# Side-chain edits in a minibinder against a transthyretin/hydroxyisourate hydrolase domain

The surface that this binder covers consists of a strand, a short helix and neighbouring loops, with hydrophobic side chains lying among polar and charged groups. It belongs to a transthyretin/hydroxyisourate hydrolase domain-containing protein from Panagrolaimidae, and the sequence here may be one domain of that protein. The binder is a helical design of 94 residues. Every structure and binding outcome below is computed rather than measured.

Target sequence: MSKLVFIFALVFLSSVDSFNQQSVGARGRLMCGSTPAANTNVKLWNKNTLRPDDQLASVQTDSQGNFQISGGEGSIFSMDVHLKIYTSCGRWLPCDRKLDFTIPSQYVTRTSSVQNWFDLGTINLELKTKNEDTSCINRRKRFIEMV

Starting binder: SKEELREEIETKAIMVIIAILIIIRDNPGPKMAEAKAILERLIELLEQPPTPRVLRQIEAAMAELEKYRDLIDPKMFKQLMSFLEVYLELARQQ

In silico complex, binder last:
Amino acid sequence: MSKLVFIFALVFLSSVDSFNQQSVGARGRLMCGSTPAANTNVKLWNKNTLRPDDQLASVQTDSQGNFQISGGEGSIFSMDVHLKIYTSCGRWLPCDRKLDFTIPSQYVTRTSSVQNWFDLGTINLELKTKNEDTSCINRRKRFIEMV
Amino acid sequence: SKEELREEIETKAIMVIIAILIIIRDNPGPKMAEAKAILERLIELLEQPPTPRVLRQIEAAMAELEKYRDLIDPKMFKQLMSFLEVYLELARQQ
């Protein structure tokens, strides 16, 4: 095999490998009613079918409830990215909630950096519930006791 | 319990709806506005007690949303409809 053909094959293989990198980013502001949801854990996950999910990133919201999170991985398989928010807003222990957003595939790009941010805007984590007697929301653990 | 599972499914459906509404916000249009109205109606219905009337209205909203399937990310549309179907099944077992 000529050296030129061998060099061409190496360059081609390199180009295929760099195509495997994927990036995703999300940002927003979290509120708990009229109060910023500060220090709220926010994580990016790549969901897998046959093996454990991969944590791509983890941050906490700032004092104003803002967050920006990004991550990625190299794979020939497109990522199935979920943004998870871990909150007890409007709830008592042990009724913490994980809010799970599927990130639309258009925000996952085969690039080394985020190209299109999934911007949630402002989200109020104080979700309503239909029946306080059958849910974990305010199961009579008074807000005062938790402050 | 079945009520806890129903509430978890409700939350999952609402999260998918919110993600779709964010896309619609970024891609406005007359047909997108119609889909937006249906999605906002679904959130309102999911937040109400699951009476037979509310469940019928959820089914009607799902059927109306089918007319706009081509405007919505296929994966997200399948997720939403699947969660709503499970919600309806759990609510009817009450």

In the starting model, the binder's first helix lays Met15, Ile18, Ile22 and Ile23 across target Phe101, Pro104, Phe118 and Leu120. Its fourth helix adds polar contacts with target Asp80 and Thr102. Each variant is built on the running best and compared with it, beginning with this design.

## Met15 to Asn and Pro50 to Asp

With Met15 to Asn and Pro50 to Asp together, predicted binding is greatly reduced. Met15, in the first helix, rests against target Asp100 and Phe101, while Pro50 lies in a binder loop with no consistent target contact. The variant cannot be placed reliably on the target. Putting a short polar amide beside an aromatic ring is a likely cause, though the loop edit may contribute. Neither edit is kept.

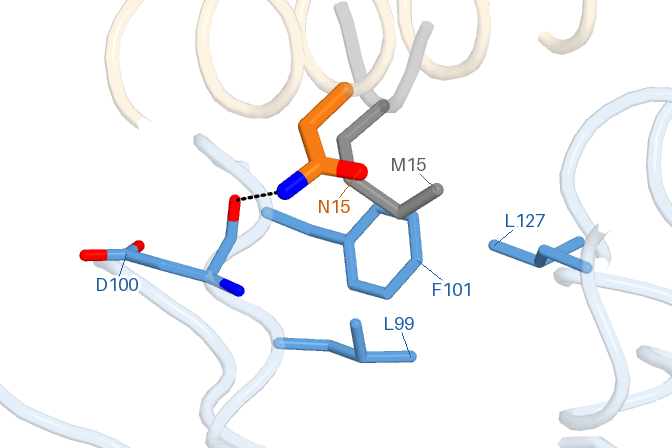
Binder Met15 to Asn, with the old side chain in gray, the new one in orange, and target Leu99, Asp100, Phe101 and Leu127 in blue. These views use one predicted model apiece and draw its polar contacts as dashes; the text follows the consensus of the predictions, so the two can differ.

## Ile22 to Val

Ile22 to Val, in the first helix, scores about level with the starting design. Both side chains sit against target Phe118 and Leu120. Valine is one carbon smaller but branches at the beta carbon as isoleucine does, which probably lets it fill much the same role. The starting design remains the running best.

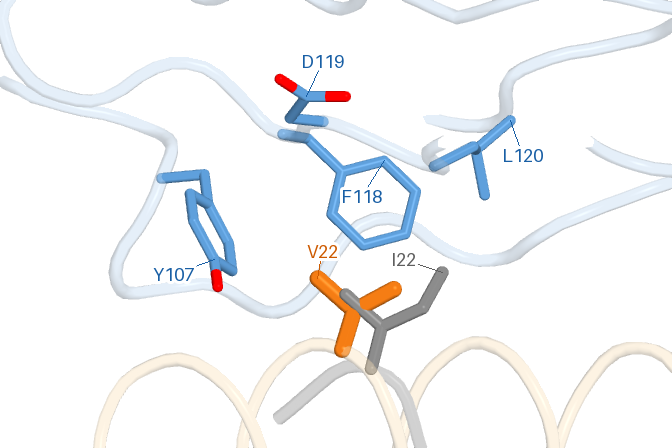
Binder Ile22 to Val beside target Tyr107, Phe118, Asp119 and Leu120.

## Glu7 to Ala and Gln79 to His

The variant combining Glu7 to Ala with Gln79 to His scores below the running best and is set aside. Glu7, in the first helix, only grazes target Ser135, whereas Gln79, in the fourth, hydrogen bonds to target Thr102. The new contacts are too uncertain to describe. A rigid histidine ring may fail to reproduce glutamine's hydrogen bond, but the effects of the two edits cannot be separated.

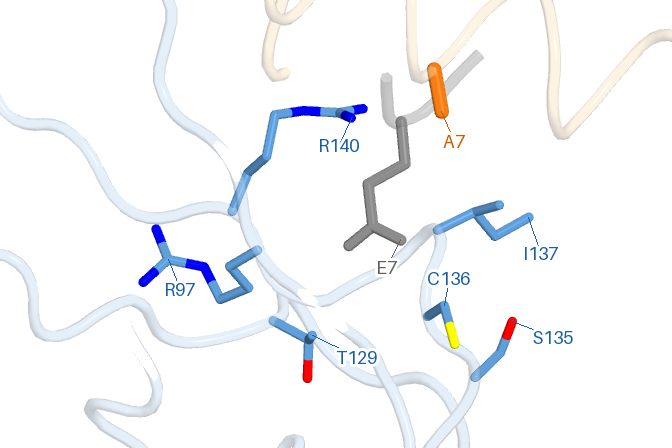
Binder Glu7 to Ala, shown with target residues including Ser135, Cys136 and Ile137.

## Ile22 to Tyr

Ile22 to Tyr sharply reduces predicted binding. Where isoleucine fits against target Phe118 and Leu120, the tyrosine variant yields no dependable bound arrangement. Since valine is tolerated, a reasonable inference is that this hydrophobic site has too little room for a large ring tipped with a hydroxyl. Ile22 stays.

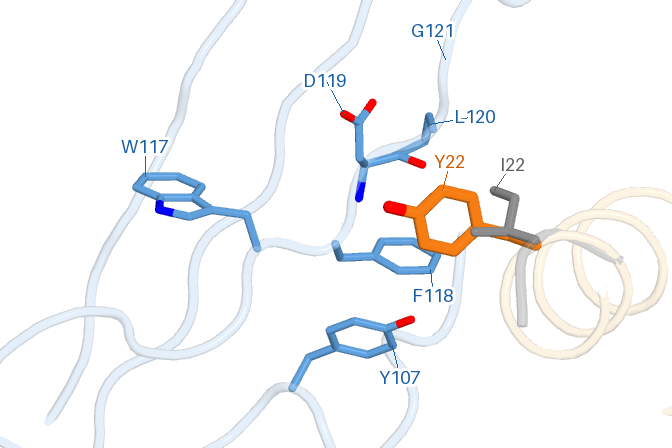
Binder Ile22 to Tyr, laid onto the earlier design's pose, near target Tyr107, Trp117, Phe118 and Leu120.

## Arg25 to Asn

Changing Arg25 to Asn puts the variant far below the running best. From the first helix, Arg25 hydrogen bonds to the backbone of target Asp119, and with asparagine the binder's placement becomes uncertain. Asparagine can also donate hydrogen bonds, but it is uncharged and probably too short to reach this target loop. The edit is dropped.

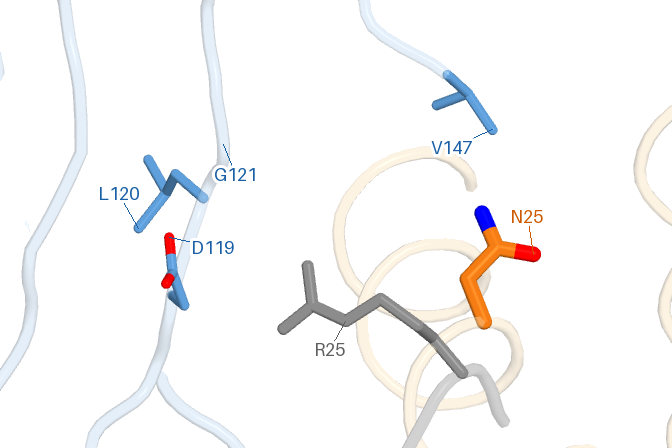
Binder Arg25 to Asn with target Asp119, Leu120, Gly121 and Val147.

## Met15 to Leu

Predicted binding is improved by Met15 to Leu. Methionine contacts target Asp100 and Phe101, while leucine contacts Leu99 and Phe101 on the same strand. Leucine is branched, less flexible and well suited to a helix, so it may fit these hydrophobic neighbours more snugly while giving up less freedom of motion. This variant becomes the running best.

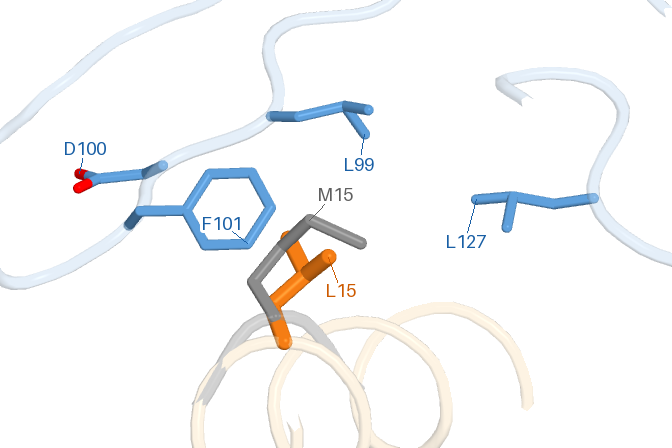
Binder Met15 to Leu among target Leu99, Asp100, Phe101 and Leu127.

## Asp26 to Ala

Asp26 to Ala scores below the Leu15 design. In that design Asp26, near the end of the first helix, hydrogen bonds to target Tyr107. Alanine's methyl group cannot do the same, and that loss plausibly explains the result, although the modelled complex is too uncertain to confirm it. Asp26 is retained.

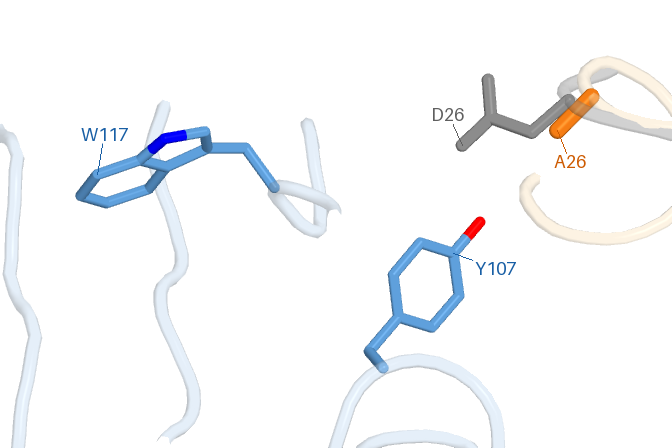
Binder Asp26 to Ala next to target Tyr107 and Trp117.

## Thr11 to Glu and Ile22 to Leu

Pairing Thr11 to Glu with Ile22 to Leu, both in the first helix, leaves predicted binding much reduced. Thr11 lightly brushes target Leu99 and Leu127, and Ile22 meets target Phe118 and Leu120. No trustworthy complex emerges for the variant. Glutamate may bring a charge too close to the target leucines, or leucine's different branching may fit poorly at position 22. Either could be responsible, and both edits are discarded.

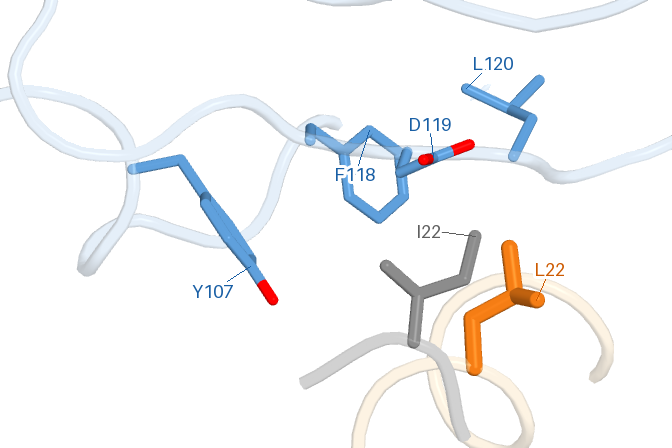
Binder Ile22 to Leu with target Tyr107, Phe118, Asp119 and Leu120.

## Ile22 to Gly

The Ile22 to Gly variant scores far below the running best and is not kept. Its position on the target is poorly defined. Glycine offers no side chain to cover target Phe118 and Leu120, and it also tends to destabilize helices, so both the contact and the structure supporting it may suffer.

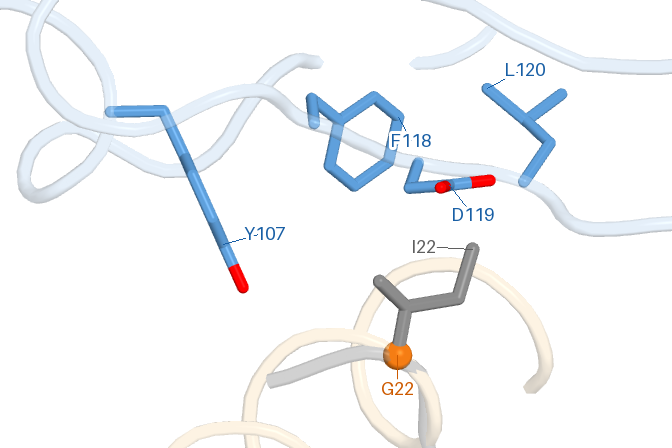
Binder Ile22 to Gly, superimposed on the earlier design's pose, with target Tyr107, Phe118, Asp119 and Leu120.

## Ile22 to Val alongside Leu15

Ile22 to Val, now made with Leu15 in place, improves predicted binding. Valine keeps the same partners, target Phe118 and Leu120, so the contacts alone do not explain the gain. The same edit is neutral alongside Met15. Positions 15 and 22 lie two turns apart on one helical face, and Leu15 may seat the helix in a way that suits the smaller residue. The running best now carries Leu15 and Val22.

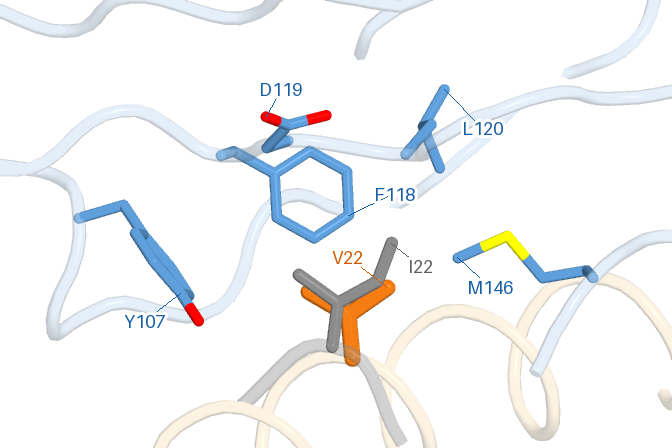
Binder Ile22 to Val, shown with target Tyr107, Phe118, Leu120 and Met146.

## Pro49 to Glu

After Pro49 to Glu, predicted binding is essentially unchanged. Neither residue makes a lasting contact with the target from this binder loop, which may be why the added charge and backbone freedom matter little. The running best keeps Pro49.

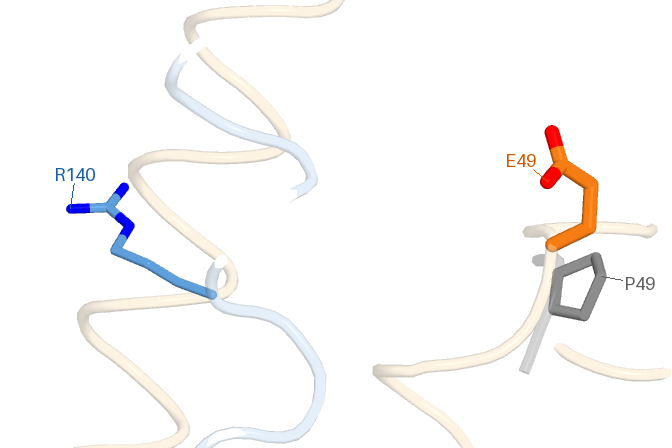
Binder Pro49 to Glu, with target Arg140.

## Glu4 to Lys

Glu4 to Lys scores about the same as the running best. Glu4, near the start of the first helix, has only a marginal contact with target Ile137, and lysine finds no steady partner. No salt bridge to the target is lost or gained, consistent with the tolerance of a charge reversal. The edit is not carried forward.

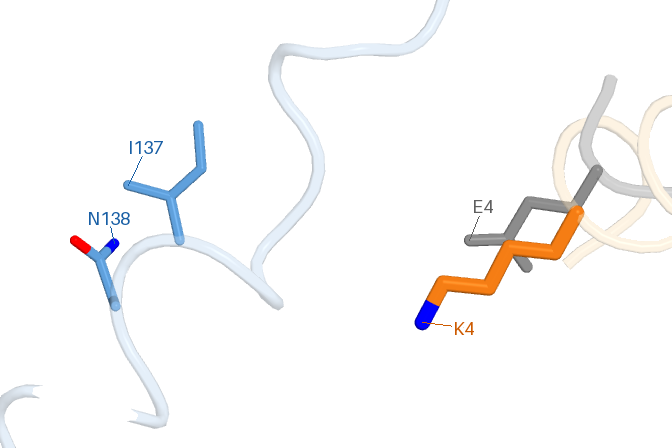
Binder Glu4 to Lys near target Ile137 and Asn138.

## Glu47 to Gln and Arg53 to Glu

Together, Glu47 to Gln and Arg53 to Glu score above the running best. In the second helix, Glu47 only skims target Lys141 and Phe143, whereas Gln47 lies against target Lys128. Position 53, in the third helix, has no persistent target contact before or after. The neutral amide may settle better at this edge of the interface, but the charge reversal at 53 could also act indirectly, so neither edit alone earns the credit. Both join the running best.

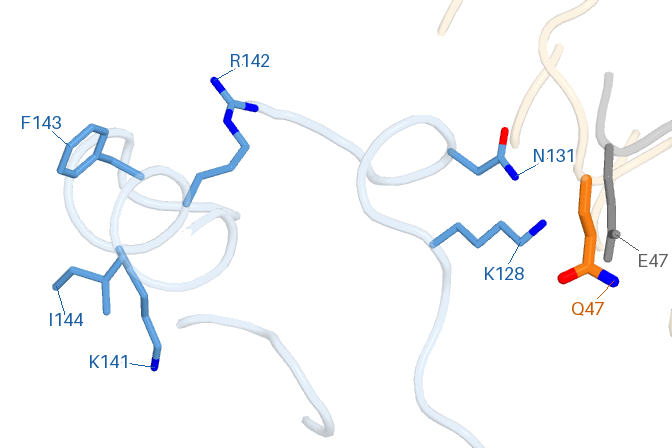
Binder Glu47 to Gln with target residues including Lys128, Lys141, Arg142 and Phe143.

## Asp26 to Leu

Predicted binding is strongly reduced by Asp26 to Leu, and the edit is rejected. Like alanine, leucine cannot replace aspartate's hydrogen bond to target Tyr107, and again no reliable bound structure results. The two variants suggest that this position needs a polar partner for the tyrosine, with leucine's bulk possibly an additional burden.

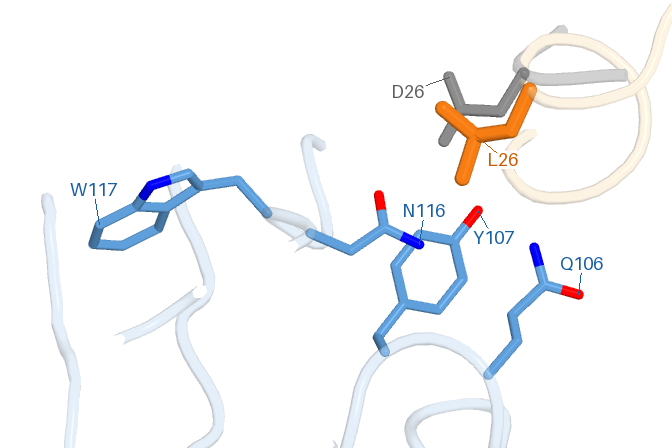
Binder Asp26 to Leu, overlaid on the earlier design's pose, beside target Gln106, Tyr107, Asn116 and Trp117.

## Glu7 to Gln

Glu7 to Gln leaves predicted binding about where it is. In the running best, Glu7 makes a glancing contact with target Asp133, and glutamine makes similarly faint ones with target Asn131 and Glu132. The negative charge appears dispensable at this peripheral site, but with no gain from removing it, Glu7 stays.

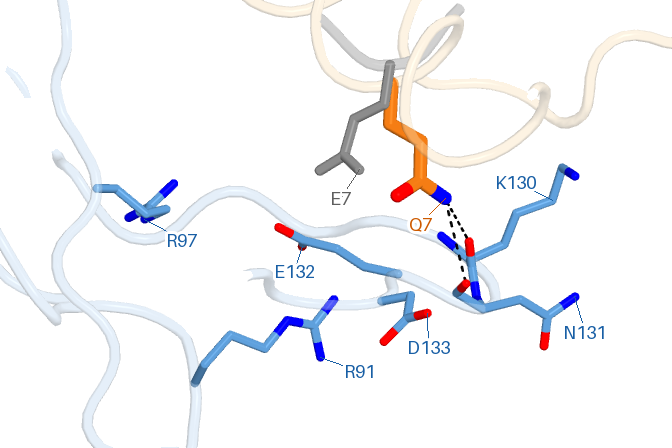
Binder Glu7 to Gln near target residues including Asn131, Glu132 and Asp133.

## Val16 to Ser

With Val16 to Ser, in the first helix, the variant scores far above the running best. Neither residue contacts the target consistently, so the effect appears indirect. Elsewhere, binder Leu21 gains a contact with target Met146, and binder Lys75 now leans on target Thr102 and hydrogen bonds to the backbone of target Ile103. A smaller residue at 16 may let the binder's helices settle differently, though the contacts do not establish the mechanism. Ser16 is kept.

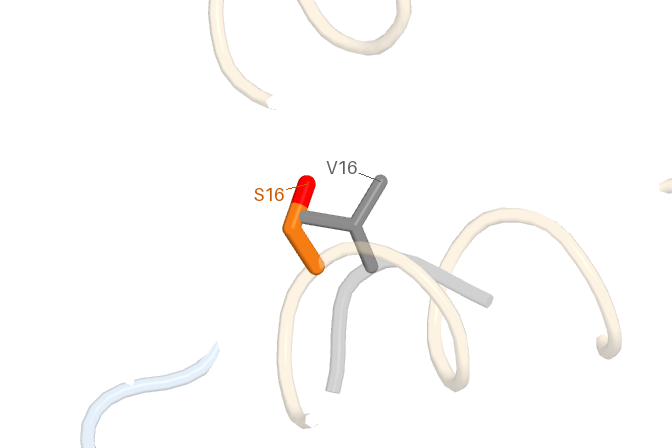
Binder Val16 to Ser, with no target residue close enough to be drawn.

## The overall best design

The best design carries Met15 to Leu, Val16 to Ser, Ile22 to Val, Glu47 to Gln and Arg53 to Glu. It scores far above the starting design, and its interface is predicted with confidence.

Final binder: SKEELREEIETKAILSIIAILVIIRDNPGPKMAEAKAILERLIELLQQPPTPEVLRQIEAAMAELEKYRDLIDPKMFKQLMSFLEVYLELARQQ

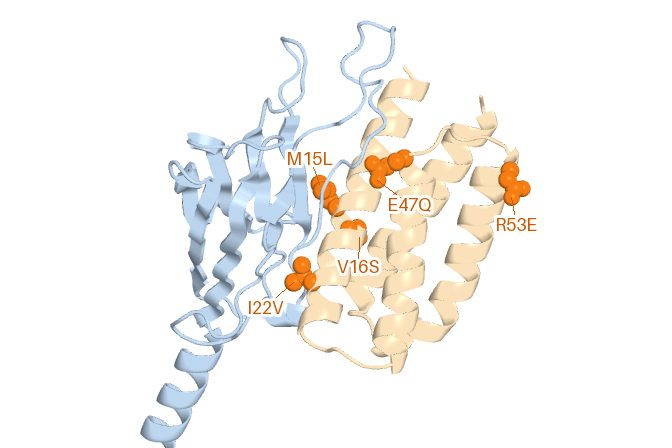
The whole final complex, with the target in pale blue, the binder in pale orange and the side chains that differ from the start as orange spheres.

## What this target wants from a binder

The predictions favor a helical face of modestly sized aliphatic side chains. Binder Leu15 covers target Leu99, Asp100 and Phe101, and binder Ile18 meets target Phe101, Ile144 and Met146. Binder Ala19, Val22 and Ile23 extend the cover over target Pro104, Gln106, Phe118 and Leu120, while binder Leu21 reaches target Met146. Leucine is preferred to methionine at 15. Position 22 does best with a compact beta-branched residue, particularly valine when Leu15 is present.

Around this patch, the models favor polar side chains with suitable reach: binder Arg25 for the backbone of target Asp119, and binder Asp26 for target Tyr107. Binder Gln47, Asp73 and Gln79 hydrogen bond to the target's Arg142 backbone, Ser105 and Thr102, respectively. Binder Lys75 forms a salt bridge with target Asp80, and binder Met76 rests on target Thr102 and Pro104, although none of these last five positions is tested alone. Away from direct contact, serine is strongly favored over valine at 16.

The predictions argue against tyrosine or glycine at 22, shortening Arg25 to asparagine, and nonpolar replacements for Asp26. Asn15, Glu11, Leu22 and His79 are also suspect in the binder, on the weaker evidence of paired edits. The single charge edits at peripheral positions 4, 7 and 49 make little difference to predicted binding.